Researcher: The surface the binder covers is a patchwork of helices, strands and loops, with both aromatic and charged side chains. It belongs to a bacterial protein containing an Activator of Hsp90 ATPase homologue 1/2-like C-terminal domain.

The target sequence is: MSAKPVEIIEIFDTSIDKVWTALTTKSAFDKWYFDIETFVPEVGFDFEFYGGSYLHHCKIVEIEPTKKLVYTWKYPVYEGNSIVTFRLEELTDEIGPQTKLTLIHEGIETFPPDDKNFSRESFEAGWTEIIRISLKNYLEGNSEEDSKVE

The starting 72-residue minibinder is: MSREAIERLIELLDSPMPLEFREGRLGRFFDPETKAKAKALFDKAQENNTEEDEEEAKRFAREKLQEMLEQQ

Modelled complex:
């Protein structure tokens, strides 16, 4: 039985360029995402990071600036292969700049099925925190931080 | 951090424990001492994989987030 992908949709009251920068810049990652030492937004770029005690390995497989970023999402110590997609859409109308972000995480069912840490529910709750709380707080609540950056 | 964001984090603790919380993300919102304690409790919960250790870690995190709300 194939598992349903995790899908998180959020709308930010900010420009698409600002969201894209948050998704592709090391100094932004330090504020909302994971501690990723080096990030080069190019197809084929491999990067690793620890989330807690879990080593992650990712490879960028698709990138369309301001529109789409796709990378694989693996845990080298564990079986399984998954793919994370970030898709951006500009919703700018009479109310000003807005950006819709869709996060899709596919292949979660290929991770060890006996480990609740790799359950669909665990990933969905995690992405909810990452996108709906951390990223939203960074993008919509960080005007003072912009003035303090280096 | 906004009051709304803190309240949302508390709500997430009542759901299945997110992998990202076990990975230390929740500690980003705490002072260094609280972060270290939370990390220890979530690491223990991960190693032992028991409901008792998970509930202890969640209870600690919930208490600290609630304290932050009261200081707002």
């Amino acid at each position: 039985m194939s598992a349903k992908p995790v899908e998180i949709i959020e709308i930010f009251d900010t420009s698409i360029d600002k969201v894209w920068t948050a998704l592709t810049t090391k100094s932004a990652f330090d504020k909302w995402y994971f501690d990723i030492e080096t990030f080069v937004p190019e197809v084929g770029f491999d990067f690793e990071f620890y989330g807690g005690s879990y080593l992650h390995h990712c490879k960028i497989v698709e990138i369309e600036p301001t529109k789409k970023l796709v990378y694989t999402w693996k845990y080298p110590v564990y079986e399984g292969n998954s793919i994370v997609t970030f898709r951006l859409e500009e919703l700018t109308d009479e109310i000003g700049p807005q950006t819709k972000l869709t996060l899709i995480h596919e292949g979660i069912e290929t991770f060890p099925p006996d480990d609740k840490n790799f359950s669909r529910e665990s990933f969905e709750a995690g992405w909810t925190e990452i996108i709906r709380i951390s990223l939203k707080n960074y993008l919509e609540g960080n005007s003072e931080e912009d003035s303090k950056v280096e | 951090m906004s009051r709304e964001a803190i309240e949302r984090l508390i709500e997430l603790l009542d759901s299945p424990m997110p992998l990202e919380f076990r990975e230390g993300r929740l500690g980003r919102f705490f002072d260094p001492e609280t972060k270290a304690k939370a990390k220890a409790l979530f690491d223990k919960a991960q190693e032992n994989n028991t409901e008792e250790d998970e509930e202890e870690a969640k209870r600690f995190a919930r208490e600290k987030l609630q304290e932050m709300l009261e200081q707002q």

Modeller: All structures and binding effects here are computed and would need experiments to confirm them. The starting design has no reliably modelled position on the target. Each candidate is compared with the baseline, the best design so far.

Researcher: Consider phenylalanine 21 to tryptophan in the binder's second helix, with glutamine 46 to leucine in its third. Does the pair raise, lower or preserve binding?

Modeller: It lowers predicted binding. The replacements add aromatic bulk and remove a polar amide, but neither design docks convincingly, so contacts offer no explanation.

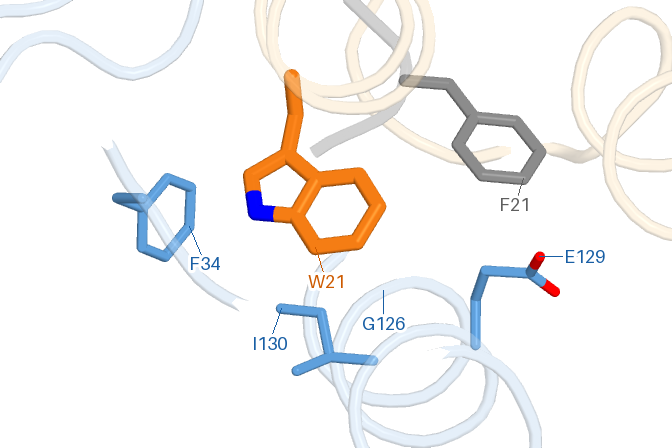
Phenylalanine 21 to tryptophan near the target's Phe34, Gly126, Glu129 and Ile130, with the old side chain gray, the new one orange and target residues blue. In every panel, a dashed line is a polar contact in that particular model; a bond that most other predictions lack is treated as absent in the text.

Researcher: Is a candidate with leucine 12 to valine, in the first helix, and phenylalanine 21 to tryptophan a stronger binder or a weaker one?

Modeller: Neither; it is predicted to bind about equally. Its placement remains uncertain, so little can be learned about either side chain. The starting design stays the baseline.

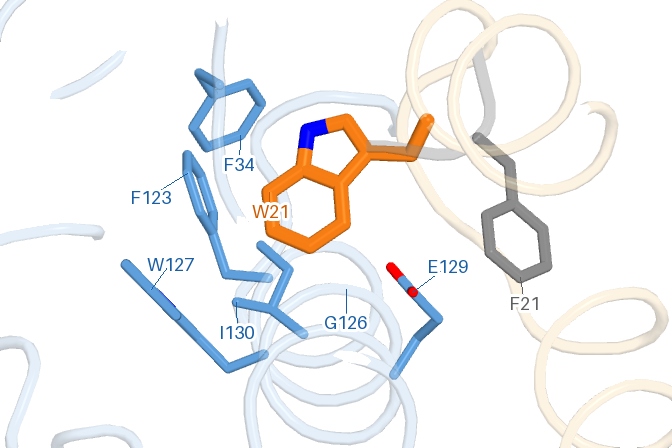
Phenylalanine 21 to tryptophan near the target's Phe34, Phe123, Trp127 and Ile130.

Researcher: With glutamate 23 to glutamine and glycine 24 to aspartate, both in the second helix, does the binder still hold on as well?

Modeller: Yes, and even better in the prediction. A credible pose appears, although Gln23 makes no consistent contact and Asp24 only grazes the target's Gly52. Replacing glycine may steady the helix, but the two effects cannot be separated. Both enter the baseline.

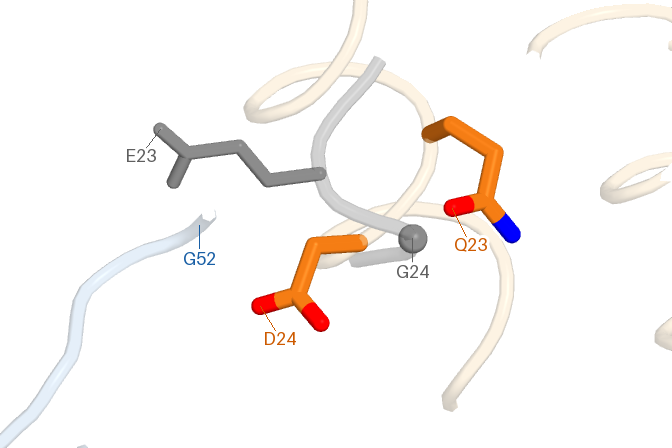
Glutamate 23 to glutamine and glycine 24 to aspartate near the target's Gly52, with the old binder laid onto the new pose.

Researcher: Assess whether glutamate 20 to phenylalanine, in the same helix, damages binding.

Modeller: It doesn't; predicted binding improves. Glu20 lies against the target's Gly52 and Ser53, hydrogen bonding to the serine. Phe20 instead nestles against the target's Tyr54, His56, Tyr75 and Asn117, with a backbone hydrogen bond to Gly52. That largely aromatic patch plausibly suits a ring better than a carboxylate. The binder also shifts, its Arg8 leaving the target's Ile133 for a salt bridge with Glu129. Phe20 is kept.

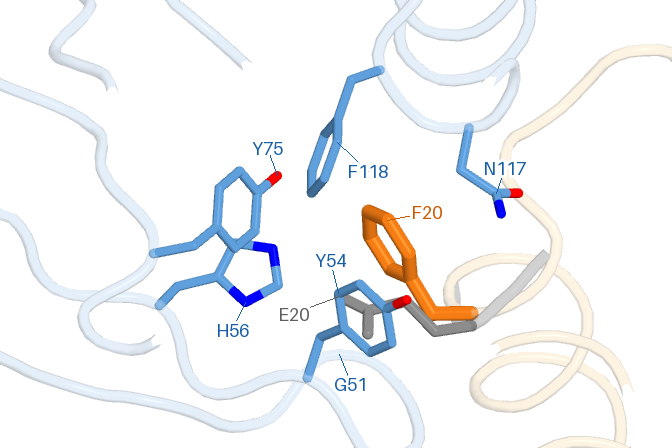
Glutamate 20 to phenylalanine near the target's Tyr54, His56, Tyr75 and Asn117, with the old binder laid onto the new pose.

Researcher: Consider phenylalanine 21 to tryptophan alone on this baseline. What happens to binding?

Modeller: It rises greatly in the prediction. Phe21 touches the target's Phe34, Gly126, Glu129 and Ile130. Trp21 gives up Glu129, adds Trp73, Phe123 and Trp127, and hydrogen bonds to His56. The larger indole appears to fill an aromatic pocket while offering its ring NH to a polar partner. It joins the baseline. The earlier candidates containing it show no gain, perhaps because they lack a settled pose or carry a second replacement.

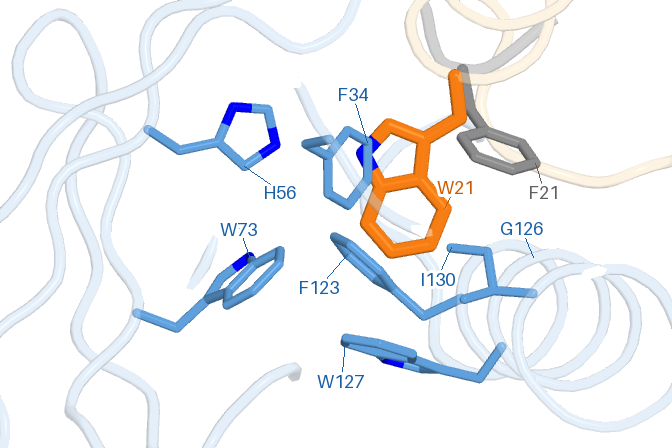
Phenylalanine 21 to tryptophan among the target's Phe34, His56, Trp73, Phe123 and Trp127.

Researcher: Which better describes the phenylalanine 20 to alanine candidate, stronger or weaker?

Modeller: Much weaker, as modelled. Ala20 keeps the backbone bond to the target's Gly52 and still touches Tyr54, but a methyl group cannot reach His56, Tyr75, Asn117 or Phe118. The binder's Asp24 also loses its hydrogen bond to Gly52. This suggests the ring's packing matters in its own right, so Phe20 stays.

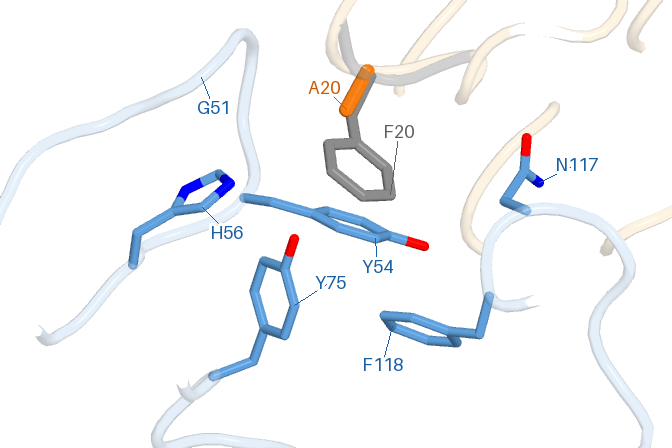
Phenylalanine 20 to alanine near the target's Tyr54, His56, Tyr75 and Phe118.

Researcher: Does a candidate with arginine 8 to tyrosine, in the first helix, and glutamine 23 to arginine hold on as well as before?

Modeller: No, it is expected to hold far less well. Tyr8 trades the salt bridge with the target's Glu129 for packing against Thr128 and Ile133. In this baseline Gln23 hydrogen bonds to the backbone and side chain of the target's Ser53; Arg23 loses those bonds and merely rests against Gly52. The binder's Asp43 lets go of Ser53 too. This candidate alone cannot apportion the blame.

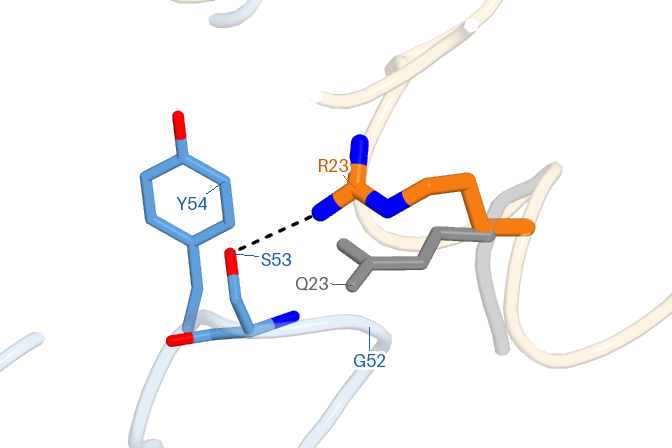
Glutamine 23 to arginine beside the target's Gly52, Ser53 and Tyr54.

Researcher: Assess whether lysine 35 to glutamate, in the third helix, harms binding.

Modeller: It does; predicted binding suffers. Neither side chain contacts the target consistently, so the contacts do not explain it. The charge reversal might act at a distance on this acidic target, but that is conjecture. Lys35 stays.

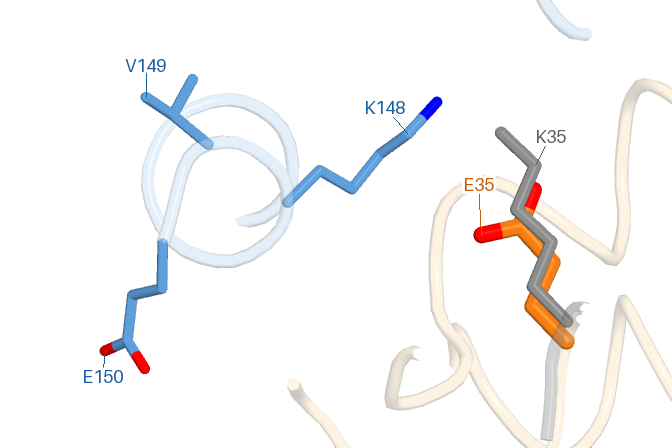
Lysine 35 to glutamate, shown with the target's Lys148, Val149 and Glu150.

Researcher: Consider tryptophan 21 to phenylalanine with glutamine 23 to glutamate. Do they raise, lower or preserve binding?

Modeller: They lower it sharply in the prediction. Phe21 loses the aromatic pocket and the bond to the target's His56, touching only Glu129. The pose shifts, and the binder's Arg8 loses its salt bridge. Glu23 keeps the glutamine's contacts with the target's Gly52 and Ser53. Given the gain from tryptophan alone, its removal is the likelier cause.

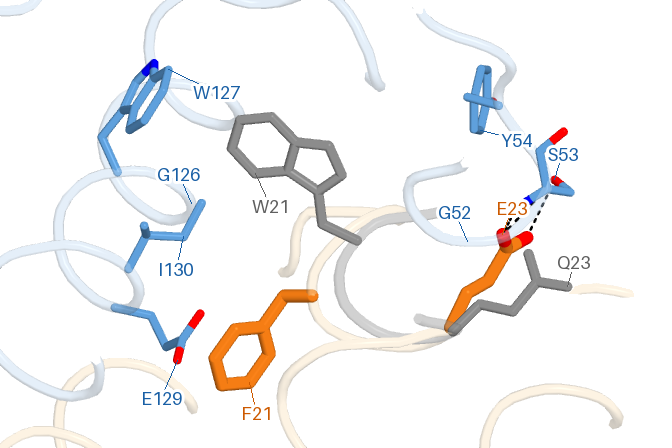
Tryptophan 21 to phenylalanine and glutamine 23 to glutamate near the target's Gly52, Ser53, Trp127 and Glu129.

Researcher: Is arginine 8 to tyrosine by itself stronger or weaker than the baseline?

Modeller: Neither; computed binding is about equivalent, and Arg8 stays. Tyr8 replaces the salt bridge with a hydrogen bond to the same target residue, Glu129, and leans on Ile133. A positive charge therefore seems dispensable here. That points to Arg23, alone or in combination, as the trouble in the earlier pair.

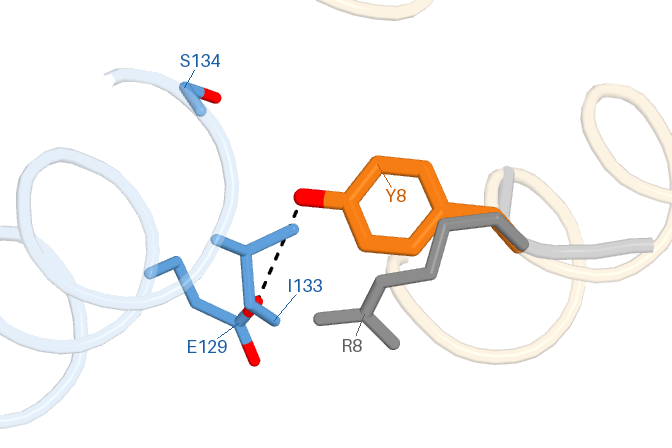
Arginine 8 to tyrosine near the target's Glu129, Ile133 and Ser134.

Researcher: With glycine 27 to glutamate, in the second helix, does the binder hold on as well?

Modeller: Yes, about as well, by prediction. Gly27 has no lasting contact, and Glu27 just brushes the target's Gly52. The binder's Lys39 gains a hydrogen bond to the target's Ser53, while its Arg28 loses one to Tyr33, possibly an even trade. The baseline is unchanged.

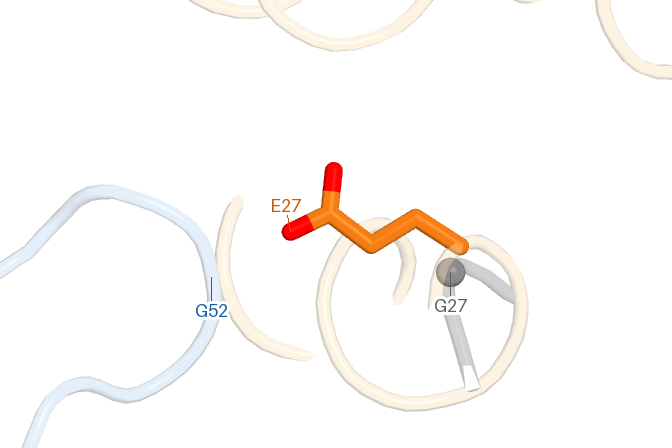
Glycine 27 to glutamate near the target's Gly52.

Researcher: Assess whether arginine 28 to lysine, one position along, damages binding.

Modeller: It doesn't; modelled binding is stable. Arg28 hydrogen bonds to the backbone of the target's Tyr33, whereas Lys28 keeps the charge but only skims Tyr33 and Val149. That bond seems to contribute little. With no gain, the arginine remains.

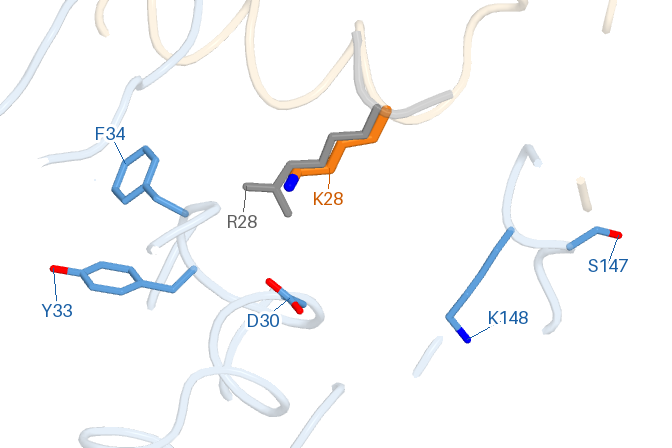
Arginine 28 to lysine near the target's Asp30, Tyr33 and Phe34.

Researcher: Consider methionine 1 to tryptophan, at the binder's amino terminus, with glycine 27 to aspartate. How does binding respond?

Modeller: It is predicted to be preserved. Neither original residue engages the target steadily. Trp1 makes glancing contact with the target's Lys148, and Asp27 with Gly52. New hydrogen bonds from the binder's Arg25 and Lys39 to the target's Ser134 and Ser53 bring no net benefit. A large ring probably offers little without a pocket to enclose it. Neither replacement is kept.

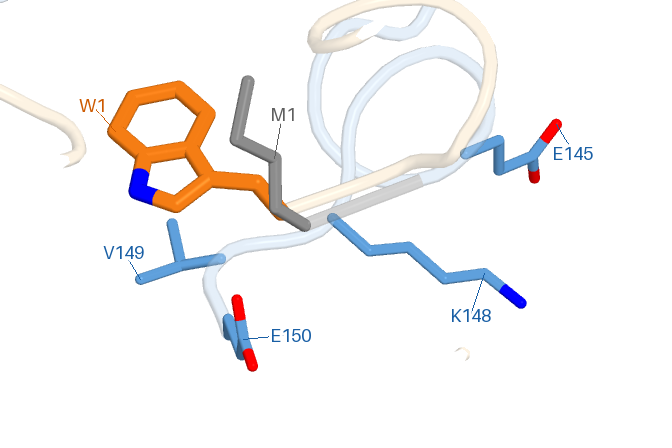
Methionine 1 to tryptophan near the target's Glu145, Lys148 and Val149.

Researcher: Which better describes arginine 8 to histidine with glutamine 46 to leucine, a stronger binder or a weaker one?

Modeller: A stronger one, as computed. His8 exchanges the salt bridge for a hydrogen bond and packing with the target's Glu129. Leu46 rests against the target's Tyr54, as Gln46 does, and a nonpolar side chain may suit that ring better. Neither replacement appears alone, so they share the credit and both enter the baseline.

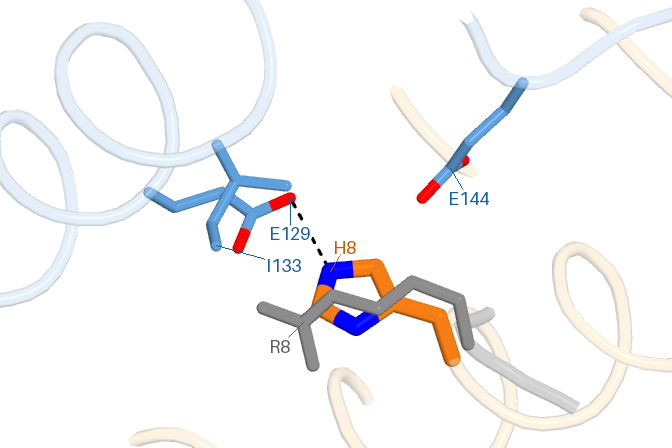
Arginine 8 to histidine near the target's Glu129, Ile133 and Glu144.

Researcher: Does the tryptophan 21 to tyrosine candidate still hold onto the target as well?

Modeller: No, its predicted hold is far weaker. Tyr21 hydrogen bonds to the target's His56 and Tyr75 and keeps Phe34 and Phe123. It also touches Gly51, but loses Trp73, Gly126, Trp127 and Ile130. Hydrogen bonding apparently cannot make up for the indole's breadth. With phenylalanine also falling short, pocket filling looks decisive, and Trp21 stays.

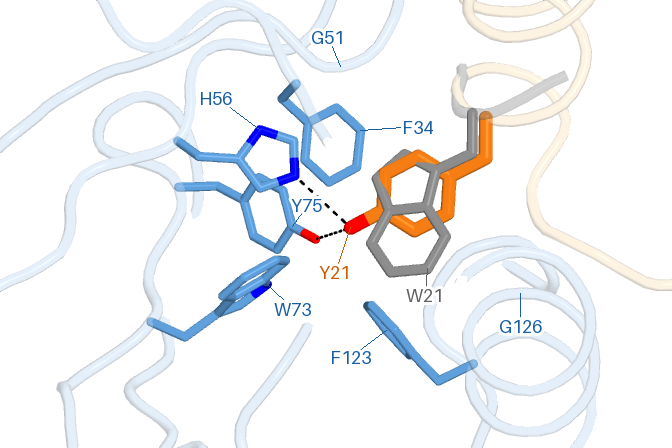
Tryptophan 21 to tyrosine among the target's Phe34, His56, Trp73, Tyr75 and Phe123.

Researcher: Assess whether leucine 19 to proline, early in the second helix, with glutamate 54 to leucine, in the fourth, damages binding.

Modeller: It does; predicted binding suffers badly. The binder's Leu19 makes a backbone hydrogen bond to the target's Asn117. Proline has no amide hydrogen to donate and only touches that residue. Leu54, being uncharged, forfeits the binder's salt bridge to the target's Lys116. The binder's Phe20 also loses Asn117, and its Asp24 loses the bond to Gly52. Either replacement could be responsible, and neither is kept.

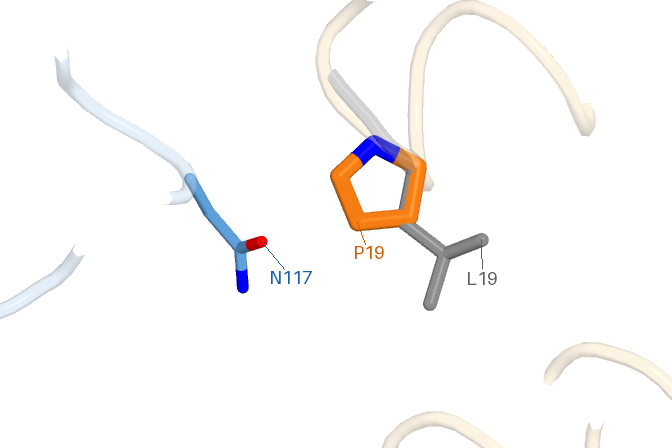
Leucine 19 to proline beside the target's Asn117.

Researcher: Consider histidine 8 to phenylalanine with glutamine 23 to arginine. Do they raise, lower or preserve binding?

Modeller: They lower it greatly in the prediction, leaving no dependable pose. Phenylalanine cannot reproduce the hydrogen bond from His8 to the target's Glu129, and arginine again removes the glutamine that bonds to Ser53. Arg23 is suspect, having appeared in another much weaker candidate, but it is never tested alone. The baseline stands.

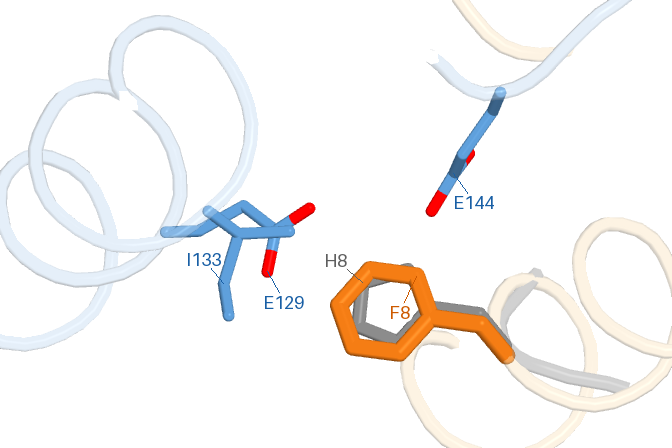
Histidine 8 to phenylalanine near the target's Glu129, Ile133 and Glu144, with the candidate laid onto the baseline's pose.

Researcher: Which design comes out best overall?

Modeller: The baseline carrying His8, Phe20, Trp21, Gln23, Asp24 and Leu46. It has a confidently modelled interface and is predicted to bind far better than the start.

Its sequence is: MSREAIEHLIELLDSPMPLFWRQDRLGRFFDPETKAKAKALFDKALENNTEEDEEEAKRFAREKLQEMLEQQ

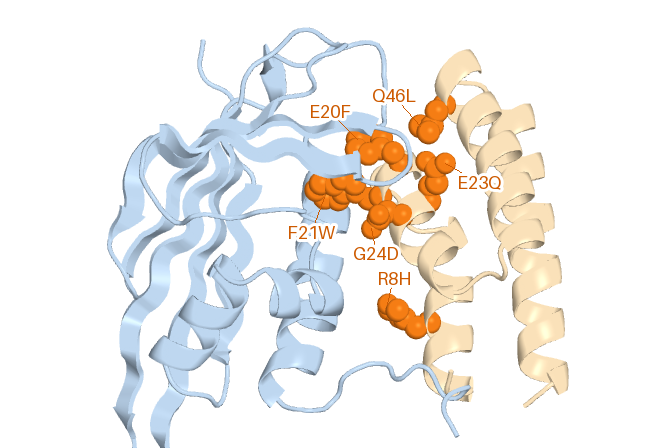
The final complex, with the target pale blue, the binder pale orange and side chains that differ from the start as orange spheres.

Researcher: What does this target want from a binder?

Modeller: Above all, the predictions favor neighbouring aromatic anchors on the binder's second helix. Position 21 wants tryptophan, filling the pocket lined by the target's Phe34, Trp73, Phe123, Trp127 and Ile130 and bonding to His56. Position 20 wants phenylalanine against the target's Tyr54, His56, Tyr75 and Phe118.

Around them, the favored design has Gln23 and Asp24 hydrogen bonding to the target's Gly52–Ser53 loop, a hydrogen-bonding side chain at position 8 facing Glu129, and Leu46 against the target's Tyr54. The evidence for these comes mostly from paired replacements. Binder positions 1, 27 and 28 tolerate the changes tried.

The predictions argue against smaller side chains at either anchor and against glutamate at 35. Less certainly, they disfavor arginine at 23, and proline at 19 combined with losing the binder's Glu54 salt bridge to the target's Lys116.